# Interface mutations in a minibinder against a Paraburkholderia DUF3168 domain-containing protein

The target was a DUF3168 domain-containing protein from Paraburkholderia.

Target sequence: MSLKADIYAALVAILPNSHNVELPPDPTWPALVYTTHTDEESGWVMGGGYDLHTVTIAILGRDTDENTALRDQIVEAFEQMDDFLLVESEGDSNFEGAAAVYAYLIMIQLRTRRP

Starting minibinder sequence: MEIKVKNEEEAKKVFKELAEKYRKEARELGKIFQSKLLQSKKSKKYYGVFLMVASDISATVVFVRLKIVDEDENN

Folding the sequences together gives this model.
């Protein structure tokens, strides 16, 4: 089972306009952009270890209340995943200049055992 | 991507360096620049770096994780 596929499926179920790594040209709002980063992590565990996955999600939109509502849905969806570990950090971002798009950021960790 | 840092001061320095790089890119492209440094609320050993260069028709986002190396675990 692919964790990346599970992440994508969860996000698209909340907002079809979800994209890994970068937005398409001429994007529409709201949109989700996310990346994953995987660490090999040794807790002191006999015979093995686990992979720690950090999923960083930007909710991009013109309406900050809508962005917050999407945040709630995303966190609830990730909390239902078997591999969910925690929400490491989250928060809105500051805009500089003539802002048209606001961001809300979520950093989530998931953990899988290595086969 | 993850960058290891020794402490909060170094995390802020790395953030500022990354932010300046992408702010310059935004200026060159005539785009909006946005940045944020998030501290992990639970472990306090991680920072999330968000950088965005955006317009109404495009956005480039960069996410970097900064990890404070525990002094007990420093090499």
């Amino acid at each position: 089972m692919s964790l990346k596929a599970d992440i994508y499926a969860a996000l698209v179920a909340i907002l079809p306009n979800s994209h890994n790594v970068e937005l398409p040209p001429d994007p529409t709002w709201p949109a989700l952009v996310y990346t994953t980063h995987t660490d090999e992590e040794s807790g002191w565990v006999m015979g093995g270890g686990y992979d720690l996955h950090t999923v960083t999600i930007a909710i991009l939109g013109r309406d900050t209340d809508e962005n917050t509502a999407l945040r709630d849905q995303i966190v609830e969806a990730f909390e239902q995943m078997d591999d969910f570990l925690l929400v490491e950090s989250e928060g809105d971002s500051n805009f500089e200049g003539a802002a048209a798009v606001y961001a809300y950021l979520i950093m989530i960790q998931l953990r899988t055992r290595r086969p | 991507m993850e960058i290891k840092v020794k402490n909060e001061e170094e995390a802020k320095k790395v953030f500022k360096e990354l932010a300046e790089k992408y702010r310059k890119e935004a200026r060159e492209l005539g785009k909006i620049f946005q940045s944020k440094l998030l501290q992990s609320k639970k472990s306090k050993k991680y920072y999330g770096v968000f950088l965005m260069v955006a317009s109404d028709i495009s956005a480039t986002v960069v996410f970097v994780r900064l990890k404070i190396v525990d002094e007990d675990e420093n090499n």

All structures and binding effects described here were computed predictions, not measurements.

## Strand positions 46, 38 and 65

Candidate 1 introduced Y46I into the starting design, the initial incumbent. Tyr46, in the binder's third strand, only grazed target Glu88. Under Y46I, the interface was predicted to become weaker, and the mutation was dropped. The mutant could not be placed reliably on the target, and so marginal an original contact did not explain the loss.

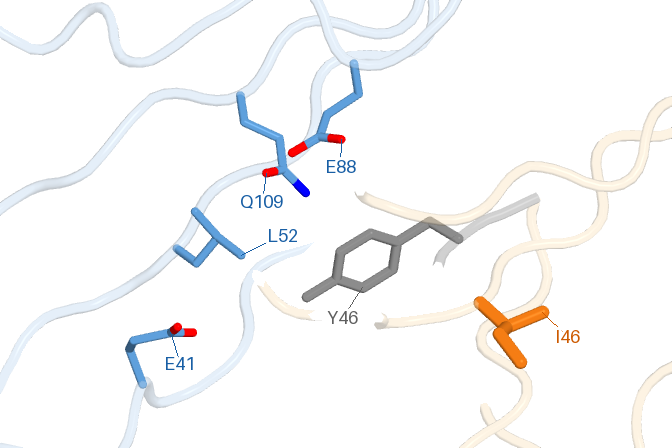
Y46I with target Glu41, Leu52, Glu88 and Gln109; in close-ups the old side chain is gray, the new one orange and target residues blue. Dashes in these pictures mark polar contacts in a single prediction; the text counts only contacts that most of the models share.

Candidate 2 carried L38P in the second strand, where leucine rested against target Ser89, Glu90 and Leu105. The predicted consequence was impaired binding, so leucine stayed. No dependable pose emerged. Proline lacks an amide hydrogen and suits strands poorly, so it may have distorted the backbone as well as removing packing.

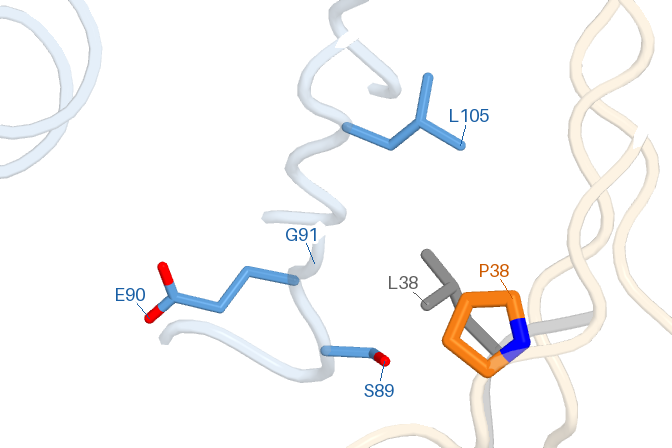
L38P laid onto the earlier design's pose, with target Ser89, Glu90 and Leu105.

In candidate 3, R65K replaced a fourth-strand arginine that formed a salt bridge with target Asp39 and a hydrogen bond with target Thr54. The mutant was expected to bind less avidly than the incumbent and was set aside. Its placement was uncertain, but positive charge alone appeared insufficient at this position.

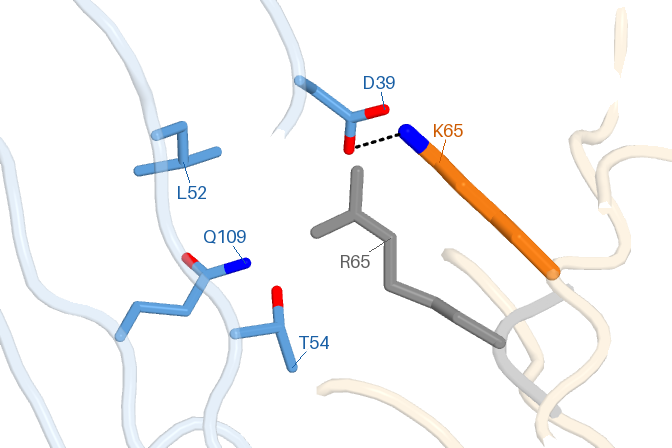
R65K with target Asp39, Leu52, Thr54 and Gln109.

Candidate 4, L38Y, again replaced the leucine lying on target Ser89, Glu90 and Leu105. This form performed worse than the incumbent in the prediction and was not kept. Its contacts could not be assigned with confidence; a rigid, hydroxyl-bearing ring may have fitted poorly in the space leucine occupied.

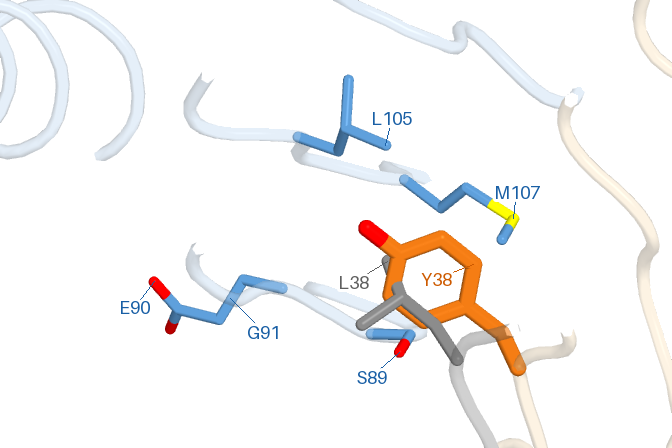
L38Y with target Ser89, Glu90, Leu105 and Met107.

Candidate 5, R65H, removed the arginine that bonded to target Asp39 and Thr54. The modelled interface became stronger, and this design became the incumbent. His65 packed against target His37, and the binder shifted. Binder Lys36 reached target Gly91, while binder Lys45 gained a salt bridge to target Asp39 and contact with Met107. Binder Lys42 left target Leu86, and binder Phe50 left target Ala58 and Leu105. The compact ring may have allowed a better overall seating, with Lys45 taking over the charge pairing.

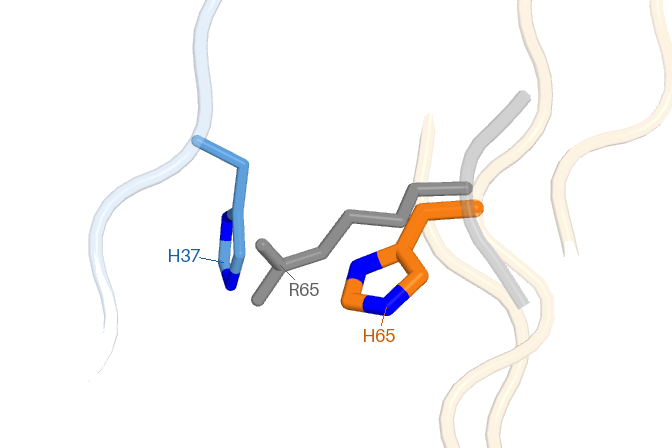
R65H with target His37, the old binder laid onto the new pose.

## The binder's loops and the patch around target Asp39

Candidate 6 added I57R to the His65 design, at a loop residue that lightly brushed target Asp26 and Pro27. Predicted binding was impaired, and the incumbent stood. Arg57 only skimmed those residues and target Trp29, forming no salt bridge, while binder Asp56 lost its bridge to target Arg62. The added positive charge may have disturbed that neighbouring pair.

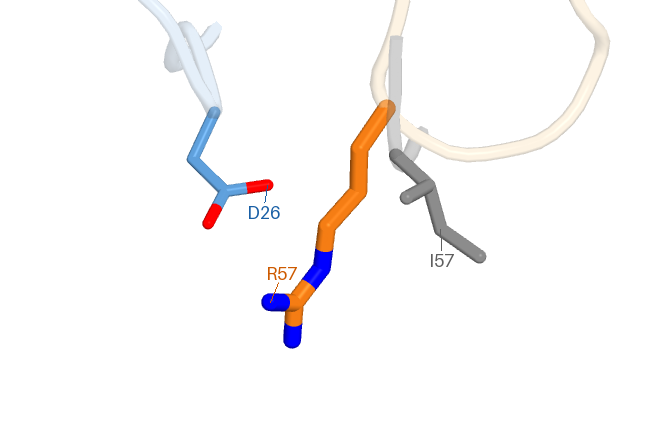
I57R with target Asp26.

Candidate 7, H65Q, replaced the ring that lay against target His37. The mutant was expected to bind less avidly than the incumbent, so histidine was retained. Gln65 both contacted and hydrogen-bonded to target His37, and binder Lys67 gained a salt bridge to target Asp39, but binder Lys45 left target Met107. The new polar bonds apparently did not compensate for the packing that histidine supported.

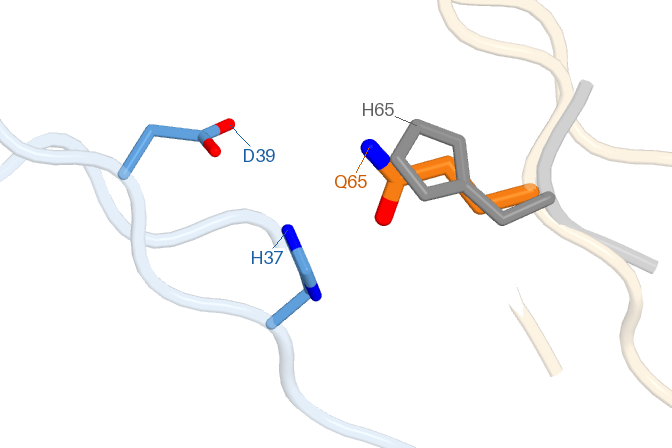
H65Q with target His37 and Asp39.

In candidate 8, K45M changed the loop lysine that paired with target Asp39 and leaned on target Met107. This form was computed to perform worse than the incumbent and was discarded. Met45 made only glancing contact with Asp39, although binder Lys67 formed a bridge to that residue. A long side chain without the charge seemed an inadequate substitute.

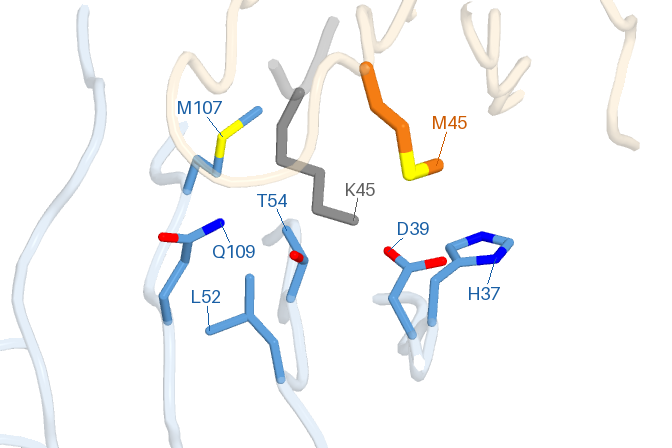
K45M with target His37, Asp39 and Met107.

Candidate 9, D56I, replaced the loop aspartate that lay against target Arg62 and formed a salt bridge with it. The interface was predicted to become much weaker, and aspartate stayed. No reliable binding geometry was found. Isoleucine could not pair with arginine, so the loop probably lost an anchor.

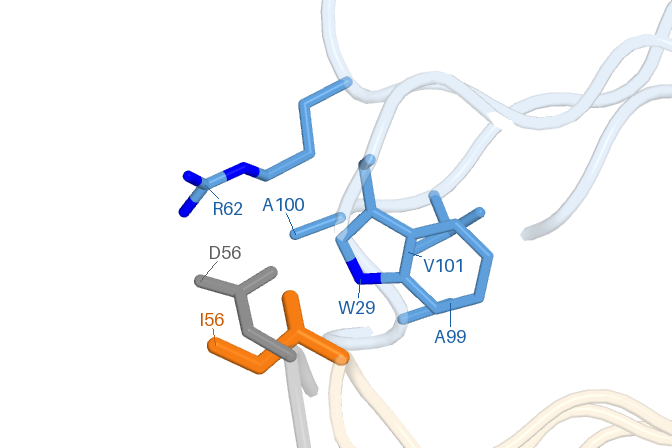
D56I with target Trp29, Arg62 and Val101.

## Strands facing the target's sheet

Candidate 10 carried L38F; in the incumbent, this leucine contacted target Ser89, Leu105 and Met107. Severe impairment of binding was predicted, and the mutation was rejected. The pose was unresolved. Because phenylalanine lacks tyrosine's hydroxyl, the aromatic ring itself was the likelier difficulty for both.

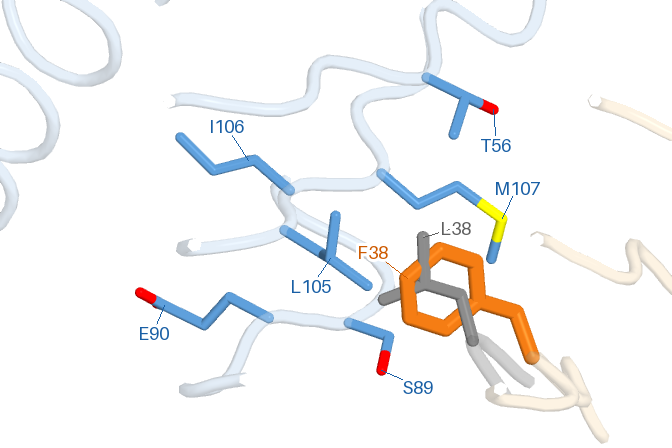
L38F with target Ser89, Leu105 and Met107.

Candidate 11, V53E, altered a third-strand valine that sat against target Val101. The mutant was expected to bind far less avidly than the incumbent and was dropped. It had no trustworthy pose, but pressing a carboxylate against a nonpolar side chain would plausibly have cost it its surrounding water for little return.

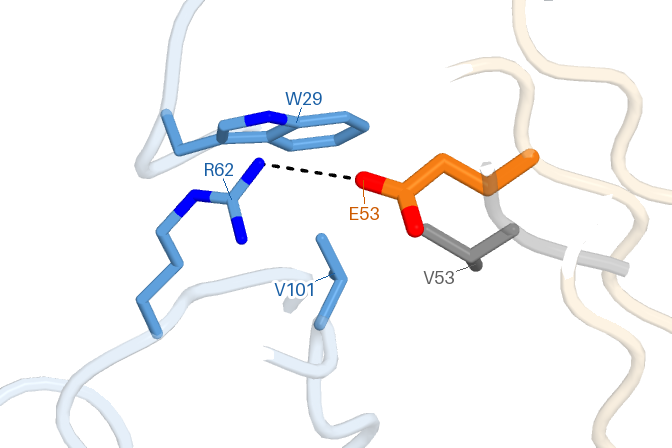
V53E with target Trp29, Arg62 and Val101.

In candidate 12, Y47F removed the hydroxyl from a third-strand tyrosine that contacted target Thr54 and Met107. This form performed better in the prediction and became the incumbent, carrying His65 with it. Phe47 kept both contacts and added target His37. Without a hydroxyl to accommodate, the ring may have settled more closely onto the sheet.

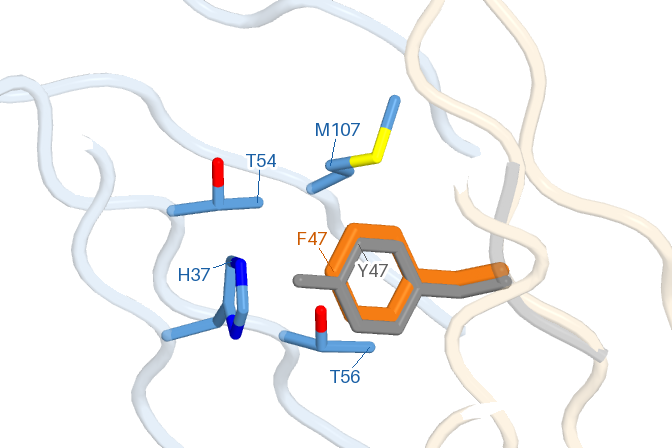
Y47F with target His37, Thr54, Thr56 and Met107.

Candidate 13, L38R, put a charge where leucine met target Ser89, Leu105 and Met107. The computed interface became much weaker, leaving the incumbent unchanged. The complex could not be modelled confidently. Arginine was probably too long and polar for the surface formed by target Leu105 and Met107, despite the glutamates nearby.

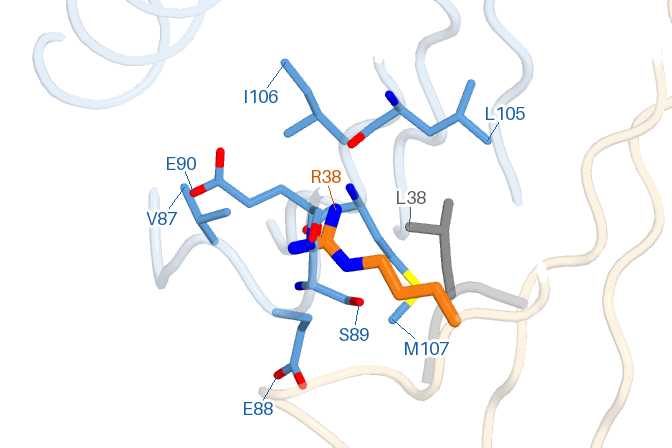
L38R laid onto the earlier design's pose, with target Glu88, Glu90, Leu105 and Met107.

Candidate 14, I32S, shortened a second-strand residue that rested on target Ala99. Essentially no net effect on binding was predicted, and isoleucine was kept. Ser32 just reached target Ala98. Binder Gln34 gained a hydrogen bond to the backbone of target Ala103, while binder Leu51 lost contact with that alanine. Either these changes offset one another or the original contact contributed little.

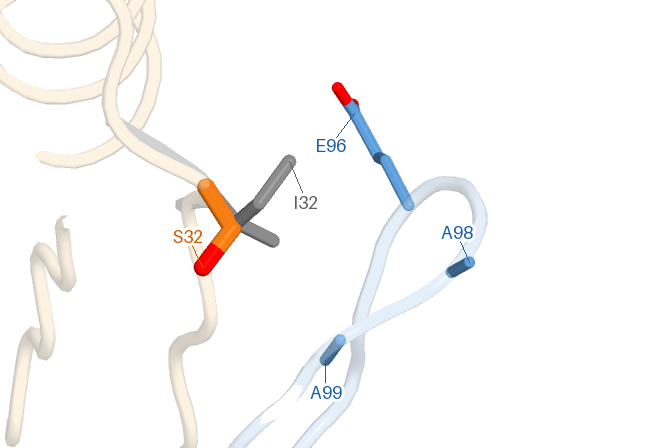
I32S with target Glu96, Ala98 and Ala99.

Candidate 15, F63Y, added a hydroxyl to a fourth-strand ring seated among target Val33, Tyr34, Thr35 and Thr56. The mutant was expected to bind far less avidly than the incumbent and was not retained. Its position on the target remained uncertain. The site may have offered the hydroxyl neither room nor a well-placed partner.

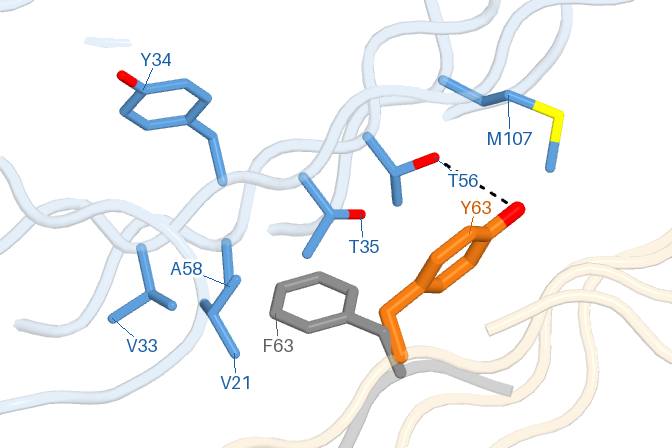
F63Y with target Val33, Tyr34, Thr35 and Thr56.

## Surfaces around target Met107 and Trp29

In candidate 16, K45S truncated the loop lysine that engaged target Asp39 and Met107. This form was predicted to perform worse than the incumbent, so lysine stayed. Ser45 made no persistent contact. Binder Ser40, Lys41 and Lys42 gained interactions with target Gln109, Glu88 and Leu85, respectively, whereas binder Gln39, Ser43 and Leu51 lost theirs with target Ser89, Glu88 and Ala103. As with methionine, loss of the lysine's salt bridge and packing was the likely cause.

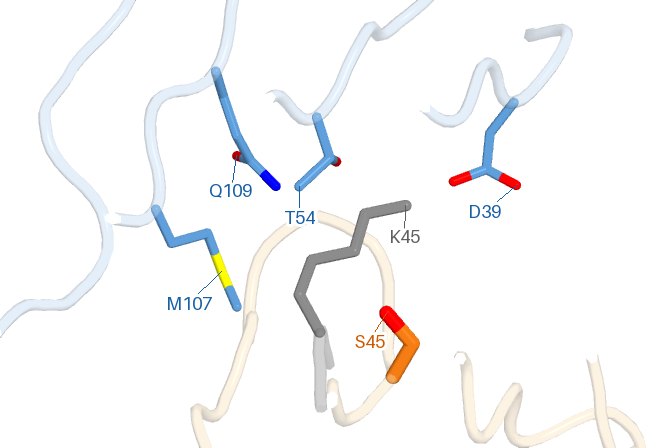
K45S with target Asp39, Thr54, Met107 and Gln109.

Candidate 17, A59W, enlarged a fourth-strand alanine that touched target Trp29. Under A59W, the modelled interface became much weaker, and alanine was retained. Trp59 reached target Leu23, Pro27, Trp29 and Val101, but binder Leu51 and Val53 parted from target Ala103 and Val101, respectively. The bulky ring may have propped the neighbouring strand away from the target.

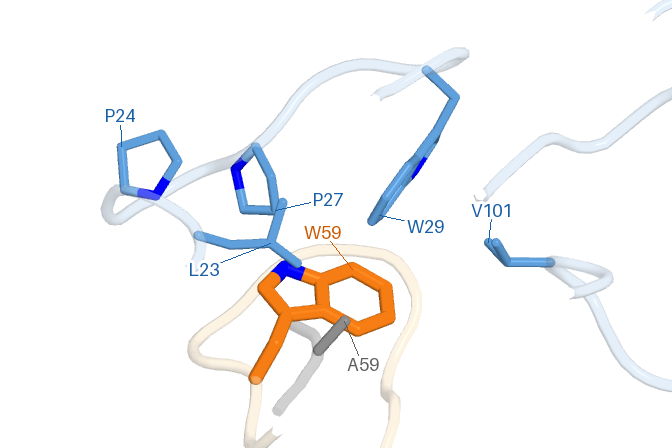
A59W with target Leu23, Pro27, Trp29 and Val101.

Candidate 18 carried G48Q at a third-strand glycine with no lasting target contact. The predicted consequence was greatly enhanced binding, and the mutant became the incumbent. Gln48 packed against target Thr56. Binder Glu2 gained packing and a hydrogen bond with target His37, although it also approached the like charge of target Asp39. Hydrogen bonds were lost from binder Gln39 to target Ser89, and from binder Ser40 and Ser43 to target Glu88. Glutamine may have filled a gap and steadied the strand, but these mixed contact changes did not fully explain the size of the gain.

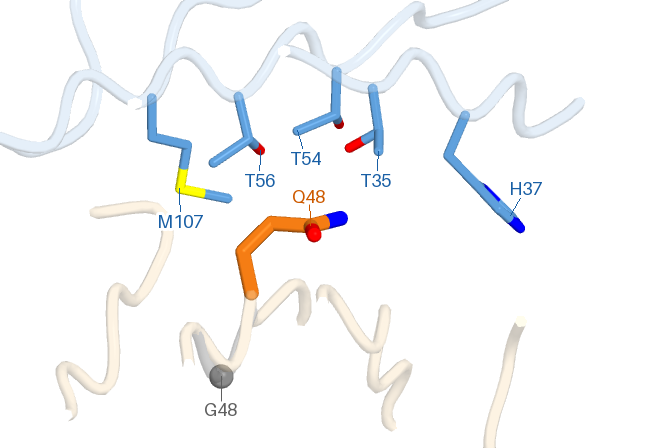
G48Q with target Thr35, His37 and Thr56, the old binder laid onto the new pose.

## The whole interface

The best design combined R65H, Y47F and G48Q. It was predicted to bind far better than the starting design, and its interface was modelled with confidence.

Final minibinder sequence: MEIKVKNEEEAKKVFKELAEKYRKEARELGKIFQSKLLQSKKSKKYFQVFLMVASDISATVVFVHLKIVDEDENN

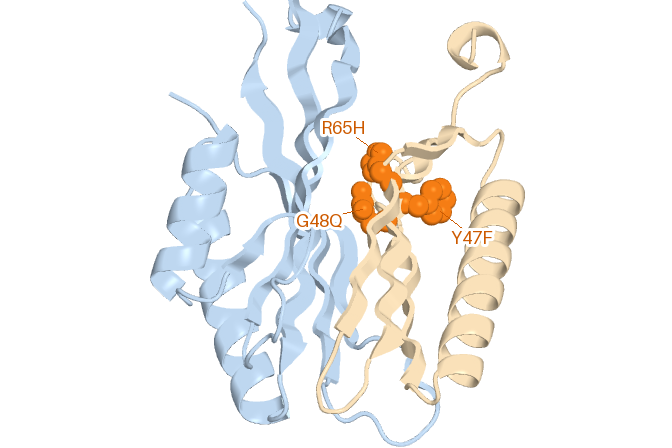
The final complex, with the target pale blue, the binder pale orange and side chains that differ from the start as orange spheres.

The predictions favored a binder that laid closely fitting side chains across the target's strands. Position 38 preferred leucine against target Leu105 and Met107, and position 63 preferred phenylalanine near target Val33 and Thr56. Binder Phe50 and Met52 extended this packing, while binder Phe33 and Ser35 paired backbones with target Glu96 and Asn94, although none of these was varied. Histidine was the best residue tried at position 65, beside target His37, and glutamine was strongly favored over glycine at 48, against target Thr56. Position 32 tolerated serine.

The comparisons also favored Lys45, Phe47, Val53 and Asp56 in the binder, though the supporting contacts came from earlier incumbents. In the final model, the first three were not among the main contacts, target Asp39 formed its salt bridge with binder Lys67, and Asp56 met target Arg62 through a backbone hydrogen bond.

The predictions argued against proline, aromatic rings or arginine at binder position 38, ring hydroxyls at 47 and 63, glutamate at 53 and tryptophan in place of the small Ala59. They likewise disfavored isoleucine at 46, arginine at 57 and removal of the charge at either 45 or 56.